# Recognizing a strand and a helix on PurS with a nanobody

An exposed β-strand offers backbone hydrogen bonds to almost any partner that can lie beside it, so specific recognition must come from fitting the polar and nonpolar side chains around it. A nanobody faces this problem on PurS, a phosphoribosylformylglycinamidine synthase subunit from an unclassified Candidatus Margulisiibacteriota organism. All structures and outcomes here come from prediction, and no binding has been measured.

Target: MIFHVKVYVSIKESVLDPQGKTVNEALHHLGYPTVSKTRIGKYITFDIDSNSQLAAEAQIKEVCEKVLTNPIIETFTYDLSADA

Starting nanobody: QVQLVESGGGVVQTGDSLMLSCTVSGHTSSIHYMGWFRQTPRKQREFVAAISKDELVRIYGNSVKGRFTVSRDNAKNMVYLRMNSLKPEDTAVYFCAVDIDKDGDALITKDYDYWGQGTQVTVSS

Numbering is sequential along each chain, with no antibody scheme. Initially, binder Leu56 to Tyr60, mostly in CDR2, lie along target strand residues Phe76 to Leu80. CDR1 and CDR3 meet a neighboring target helix bearing Gln53, Leu54 and Glu57. Every edit is in the binder, and each mutant is compared with the baseline, the best design so far.

## 1. L56F/D105F

L56F/D105F is a far poorer predicted binder. In the baseline, Leu56 packs against target Phe76 and Tyr78, while Asp105 in CDR3 grazes target Ser52, Gln53 and Leu54. Either new ring may be too bulky, but the mutant has no reliable pose to inspect.

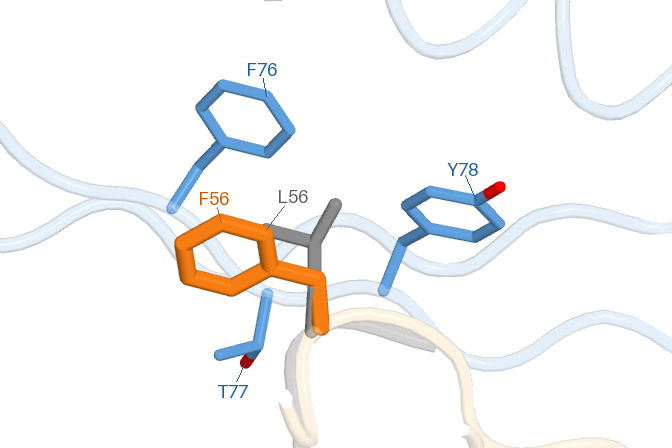
L56F beside target Phe76, Thr77 and Tyr78, with the old side chain gray, the new one orange and target residues blue. The close-ups each come from a single predicted structure, whose polar contacts are dashed; the text goes by what most predictions agree on, which may be fewer bonds.

## 2. Y33R/L56Y

Y33R/L56Y is predicted to destabilize the complex severely. Tyr33 in CDR1 normally hydrogen-bonds to target Glu57. Arginine could in principle pair with that carboxylate, but combined with another ring at position 56, it yields no dependable binding geometry.

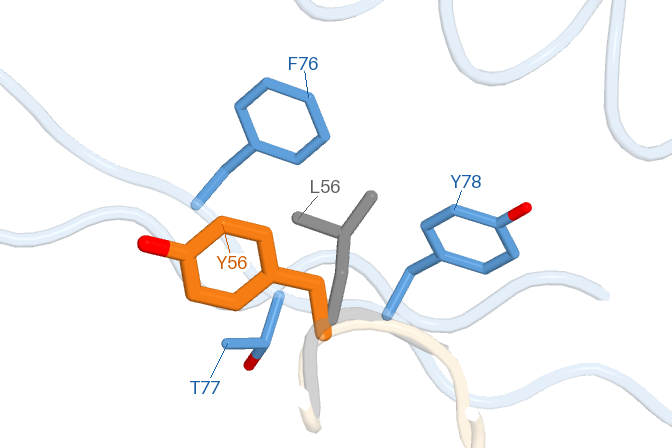
L56Y beside target Phe76, Thr77 and Tyr78.

## 3. G104A/L107M

With G104A/L107M in CDR3, the modelled interface improves. The contacts do not explain why: Ala104 loses glycine's faint touch on target Leu54, and Met107 only brushes the target Gln53 that leucine packed against. Both edits enter the baseline.

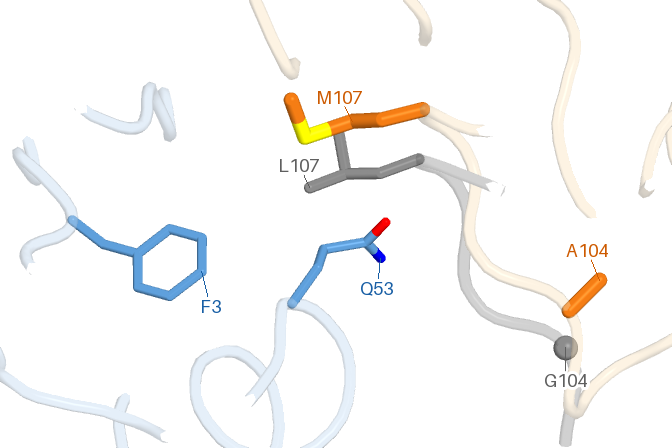
L107M and G104A, with target Phe3 and Gln53.

## 4. R58G/A106L

The predicted effect of R58G/A106L is strongly negative. Baseline Arg58 hydrogen-bonds to target Thr77, forms a salt bridge with Asp79 and pairs its backbone with Tyr78 and Leu80. Ala106 makes a backbone hydrogen bond to target Gln53. Glycine removes the charge and may loosen the strand, and no convincing pose emerges.

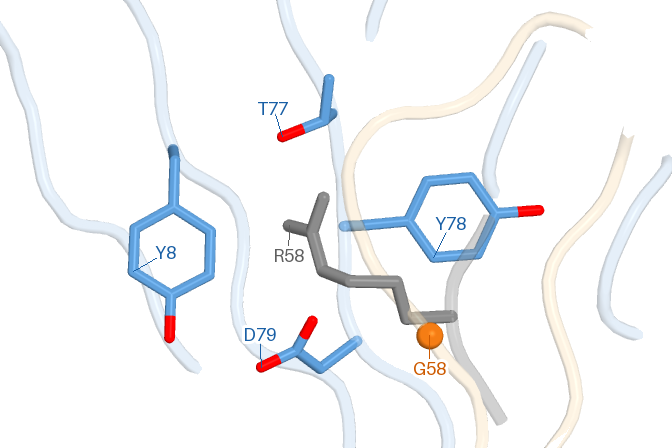
R58G laid onto the baseline pose, near target Thr77, Tyr78 and Asp79.

## 5. Y33F/V57S

Y33F/V57S is a poorer predicted binder. Lacking a hydroxyl, Phe33 loses the hydrogen bond to target Glu57. Ser57 supplies one instead and still packs on target Tyr78, as valine did. However, binder Leu56 loses its packing against target Phe76 and Tyr78, suggesting that the new polar contact does not compensate for a looser nonpolar fit.

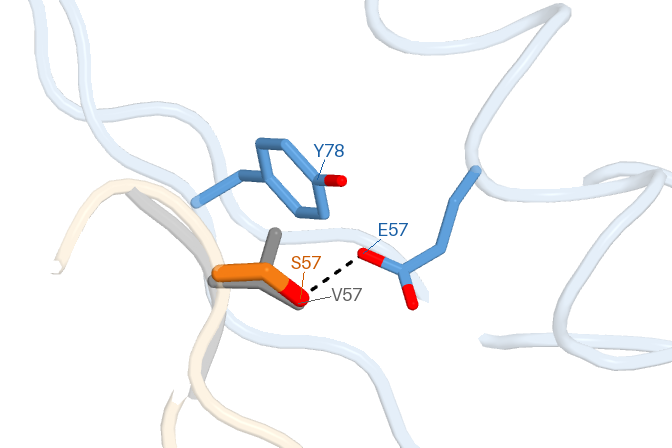
V57S beside target Glu57 and Tyr78.

## 6. R58W/D105Y

R58W/D105Y makes the modelled interface deteriorate sharply. Tryptophan cannot reproduce arginine's salt bridge to target Asp79, and tyrosine puts a ring where Asp105 now packs against target Gln53. With no trustworthy pose, lost charge and added bulk both remain possible causes.

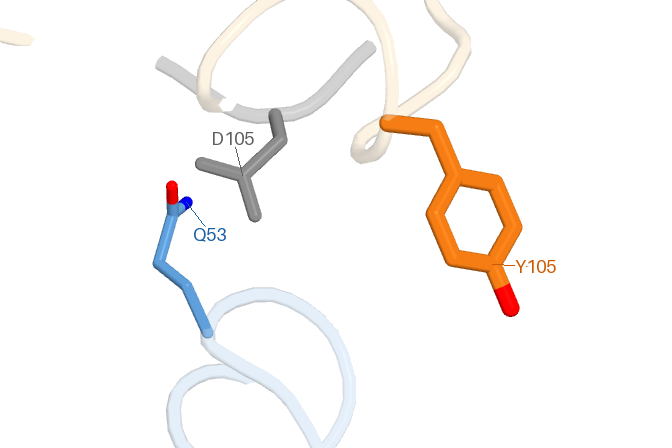
D105Y laid onto the baseline pose, near target Gln53.

## 7. Y33N/D105I

For Y33N/D105I, the predicted effect is large and negative. Asparagine may be too short to inherit tyrosine's bond to target Glu57, while isoleucine replaces a carboxylate beside target Gln53 with hydrocarbon. The mutant cannot be placed reliably, so neither explanation can be checked.

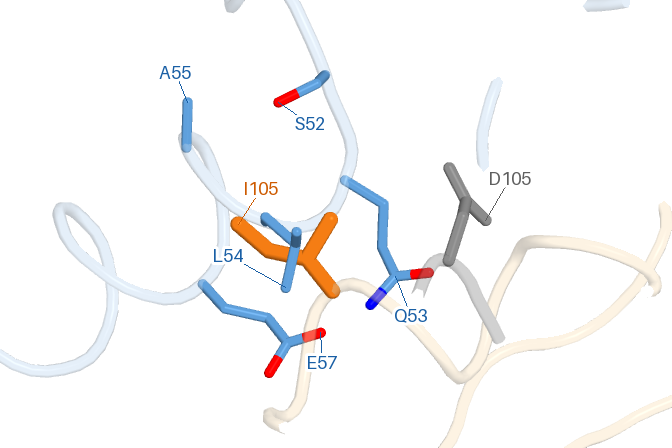
D105I laid onto the baseline pose, near target Ser52, Gln53 and Leu54.

## 8. L56Y/I59L

L56Y/I59L is predicted to destabilize the complex. Leu59 preserves isoleucine's packing on target Gln53 and Leu80. Tyr56 keeps the backbone hydrogen bond to target Tyr78 but no longer packs against that residue or Phe76. This suggests that an aliphatic side chain fits these target rings better than another ring does.

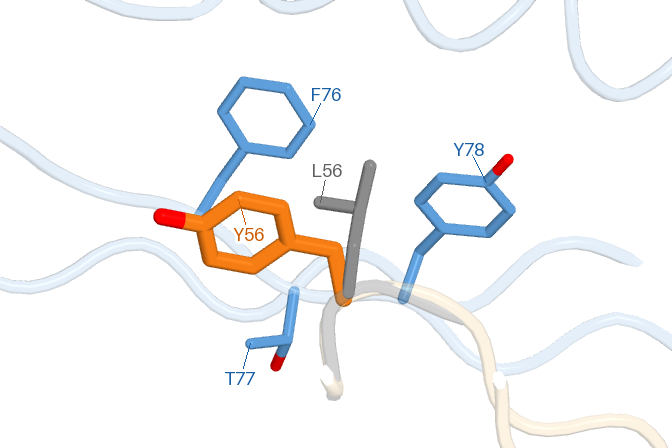
L56Y with target Phe76, Thr77 and Tyr78.

## 9. R58K/I59Y

R58K/I59Y is a much poorer predicted binder, with no credible pose. Lysine keeps the positive charge but lacks the broad guanidinium group, which may help arginine engage both target Thr77 and Asp79. Alternatively, tyrosine may crowd the space that Ile59 fills against target Gln53 and Leu80.

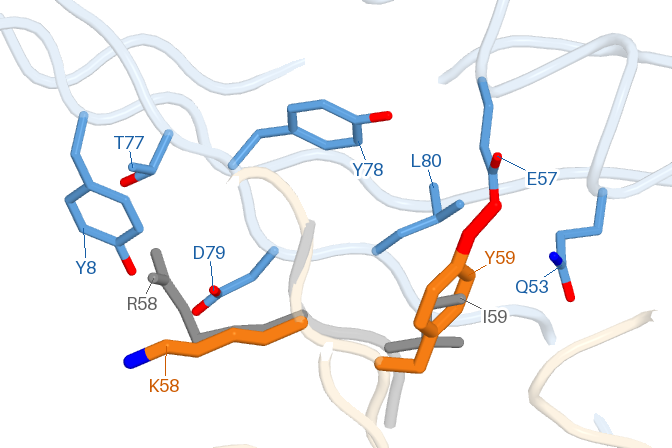
R58K and I59Y, with target Gln53, Thr77, Asp79 and Leu80.

## 10. L56I/D105E

L56I/D105E is predicted to stabilize the complex. Ile56 retains leucine's packing and backbone pairing. Where Asp105 only packed on target Gln53, Glu105 packs on both Gln53 and Leu54 and hydrogen-bonds to their backbone. A carboxylate suits the free amide groups at the start of a helix, and the extra reach may help, although neither edit is tested alone. Both are carried forward.

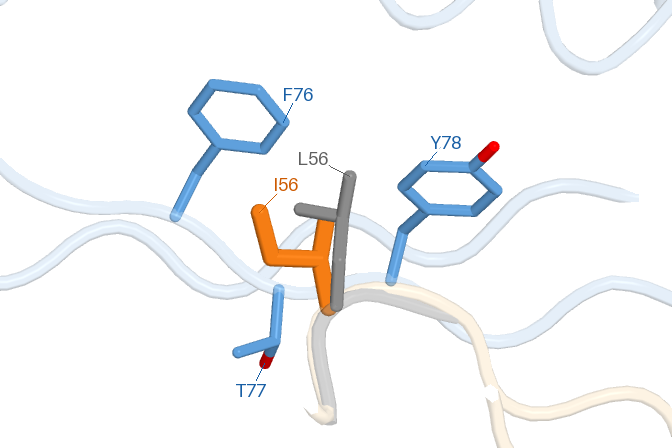
L56I beside target Phe76, Thr77 and Tyr78.

## 11. R58I/A104S

The modelled interface deteriorates greatly with R58I/A104S, and no reliable pose remains. Isoleucine favors strands but cannot replace arginine's polar bonds to target Thr77 and Asp79. Ala104 has only a glancing contact with target Leu54, so position 58 is the likelier cause.

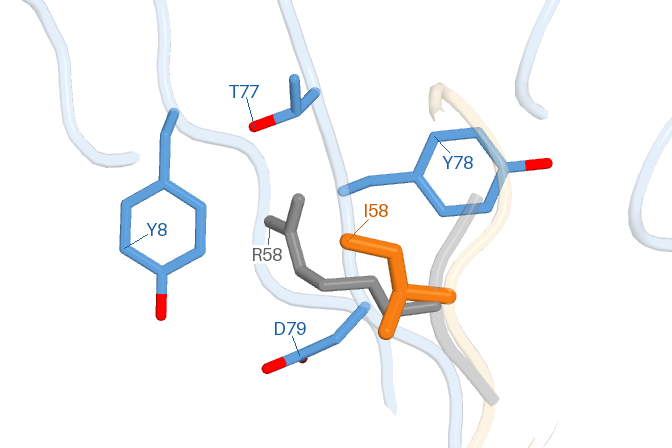
R58I near target Thr77, Tyr78 and Asp79.

## 12. Y33G/I59L

Y33G/I59L leaves predicted binding about the same, and the baseline stands. Gly33 makes no steady target contact, while Leu59 again packs on target Gln53 and Leu80. Binder Met107 takes up packing on Gln53 as Glu105 relinquishes it. The bond from Tyr33 to target Glu57 therefore appears dispensable in this setting.

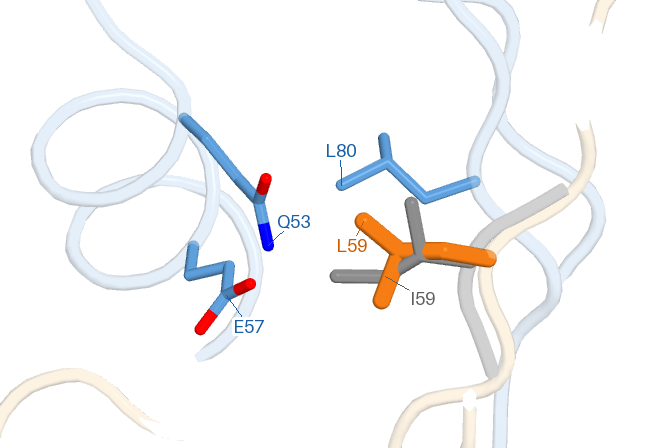
I59L with target Gln53, Glu57 and Leu80.

## 13. V57F/R58Y

V57F/R58Y has a strongly negative predicted effect. Phenylalanine enlarges the residue that packs on target Tyr78, and tyrosine removes the charge facing target Asp79. The adjacent rings may hinder strand pairing, though the pose is too uncertain to show this.

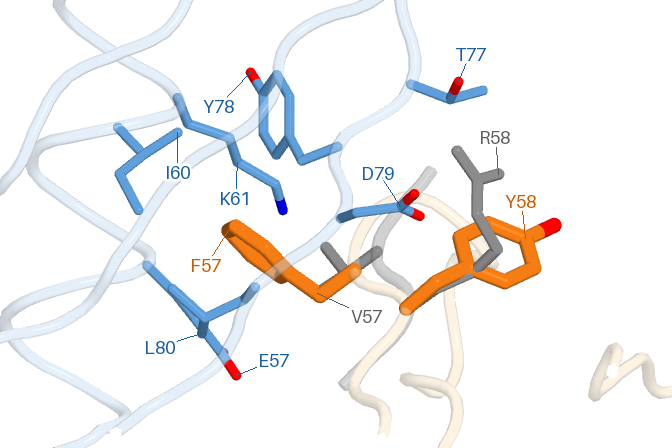
R58Y and V57F, with target Glu57, Thr77, Tyr78 and Asp79.

## 14. R58S/I59V

R58S/I59V is predicted to destabilize the complex greatly. Ser58 keeps both backbone bonds, to target Tyr78 and Leu80, but loses the contacts with Thr77 and Asp79. The shorter Val59 packs on target Gln53 but no longer on Leu80, and binder Glu105 loses its packing on Gln53. Backbone pairing seems insufficient without the surrounding side-chain contacts.

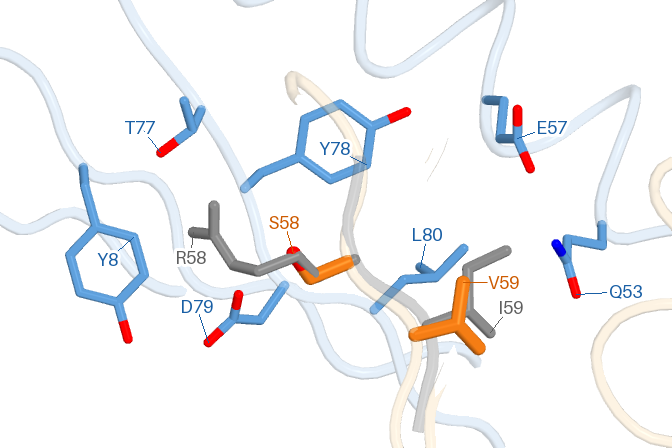
R58S and I59V, with target Gln53, Thr77, Asp79 and Leu80.

## 15. E55L/I100Y

E55L/I100Y is a better predicted binder and becomes the baseline. Position 55 in CDR2 only skims target Thr77 before and after, and position 100 in CDR3 has no steady target contact either way. Direct contacts do not account for the gain, which might reflect loop shape or the removal of a negative charge.

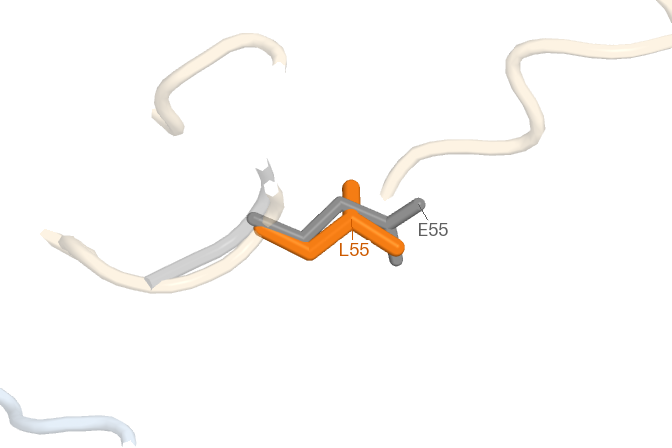
E55L, with no target residue close enough to draw.

## 16. E105D/M107I

The predicted effect of E105D/M107I is negative. Asp105 keeps glutamate's hydrogen bonds to target Ser52 and the backbone of Gln53 and Leu54, but stops packing on Gln53. Ile107 gains packing and a backbone hydrogen bond to Gln53, while binder Ala106 loses its bond there. Binder Asn62 also gains a hydrogen bond to target Asp83. These exchanges offer no clear explanation for the decline.

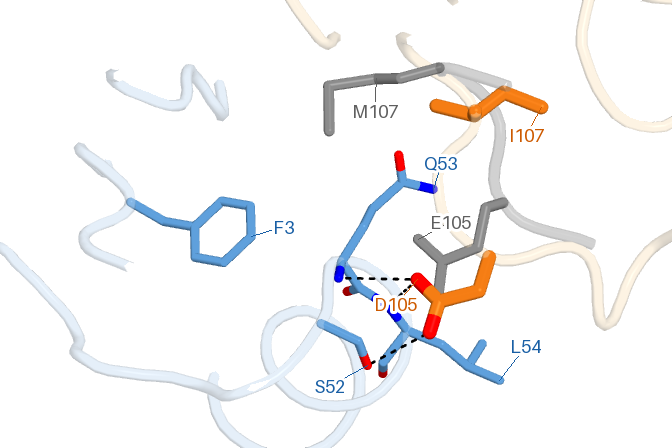
E105D and M107I, with target Ser52, Gln53 and Leu54.

## The resulting design

The best design is mutant 15, which carries E55L/L56I/I100Y/G104A/D105E/L107M. It is a far better predicted binder than the starting nanobody, with an interface modelled at moderate confidence.

Final nanobody: QVQLVESGGGVVQTGDSLMLSCTVSGHTSSIHYMGWFRQTPRKQREFVAAISKDLIVRIYGNSVKGRFTVSRDNAKNMVYLRMNSLKPEDTAVYFCAVDYDKDAEAMITKDYDYWGQGTQVTVSS

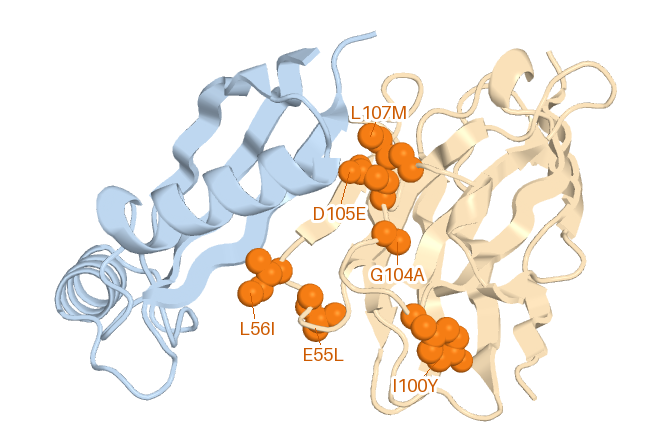
The final complex, with the target pale blue, the binder pale orange and side chains that differ from the start as orange spheres.

## What this target wants from a binder

The predictions favor pairing binder positions 56, 58 and 60 with the backbone of target Tyr78 and Leu80, supported by well-fitted side chains. Arginine is preferred at 58, facing target Thr77 and Asp79. Every replacement tried, even lysine, accompanies a large predicted loss, though always alongside a second edit.

Around it, the models favor medium-sized aliphatic residues: isoleucine or leucine at 56 against target Phe76 and Tyr78, valine at 57 against Tyr78, and isoleucine or leucine at 59 against Gln53 and Leu80. At 105, they favor a carboxylate, preferably glutamate, directed at the start of the target helix. Binder Tyr33 appears less critical, and Leu55, Tyr100, Ala104 and Met107 arrive in improving pairs without a clear contact-based reason.

On this paired evidence, the predictions argue against aromatic rings at 56 through 59, shrinking 57 or 59, giving up Arg58, and placing an aromatic or aliphatic side chain at 105.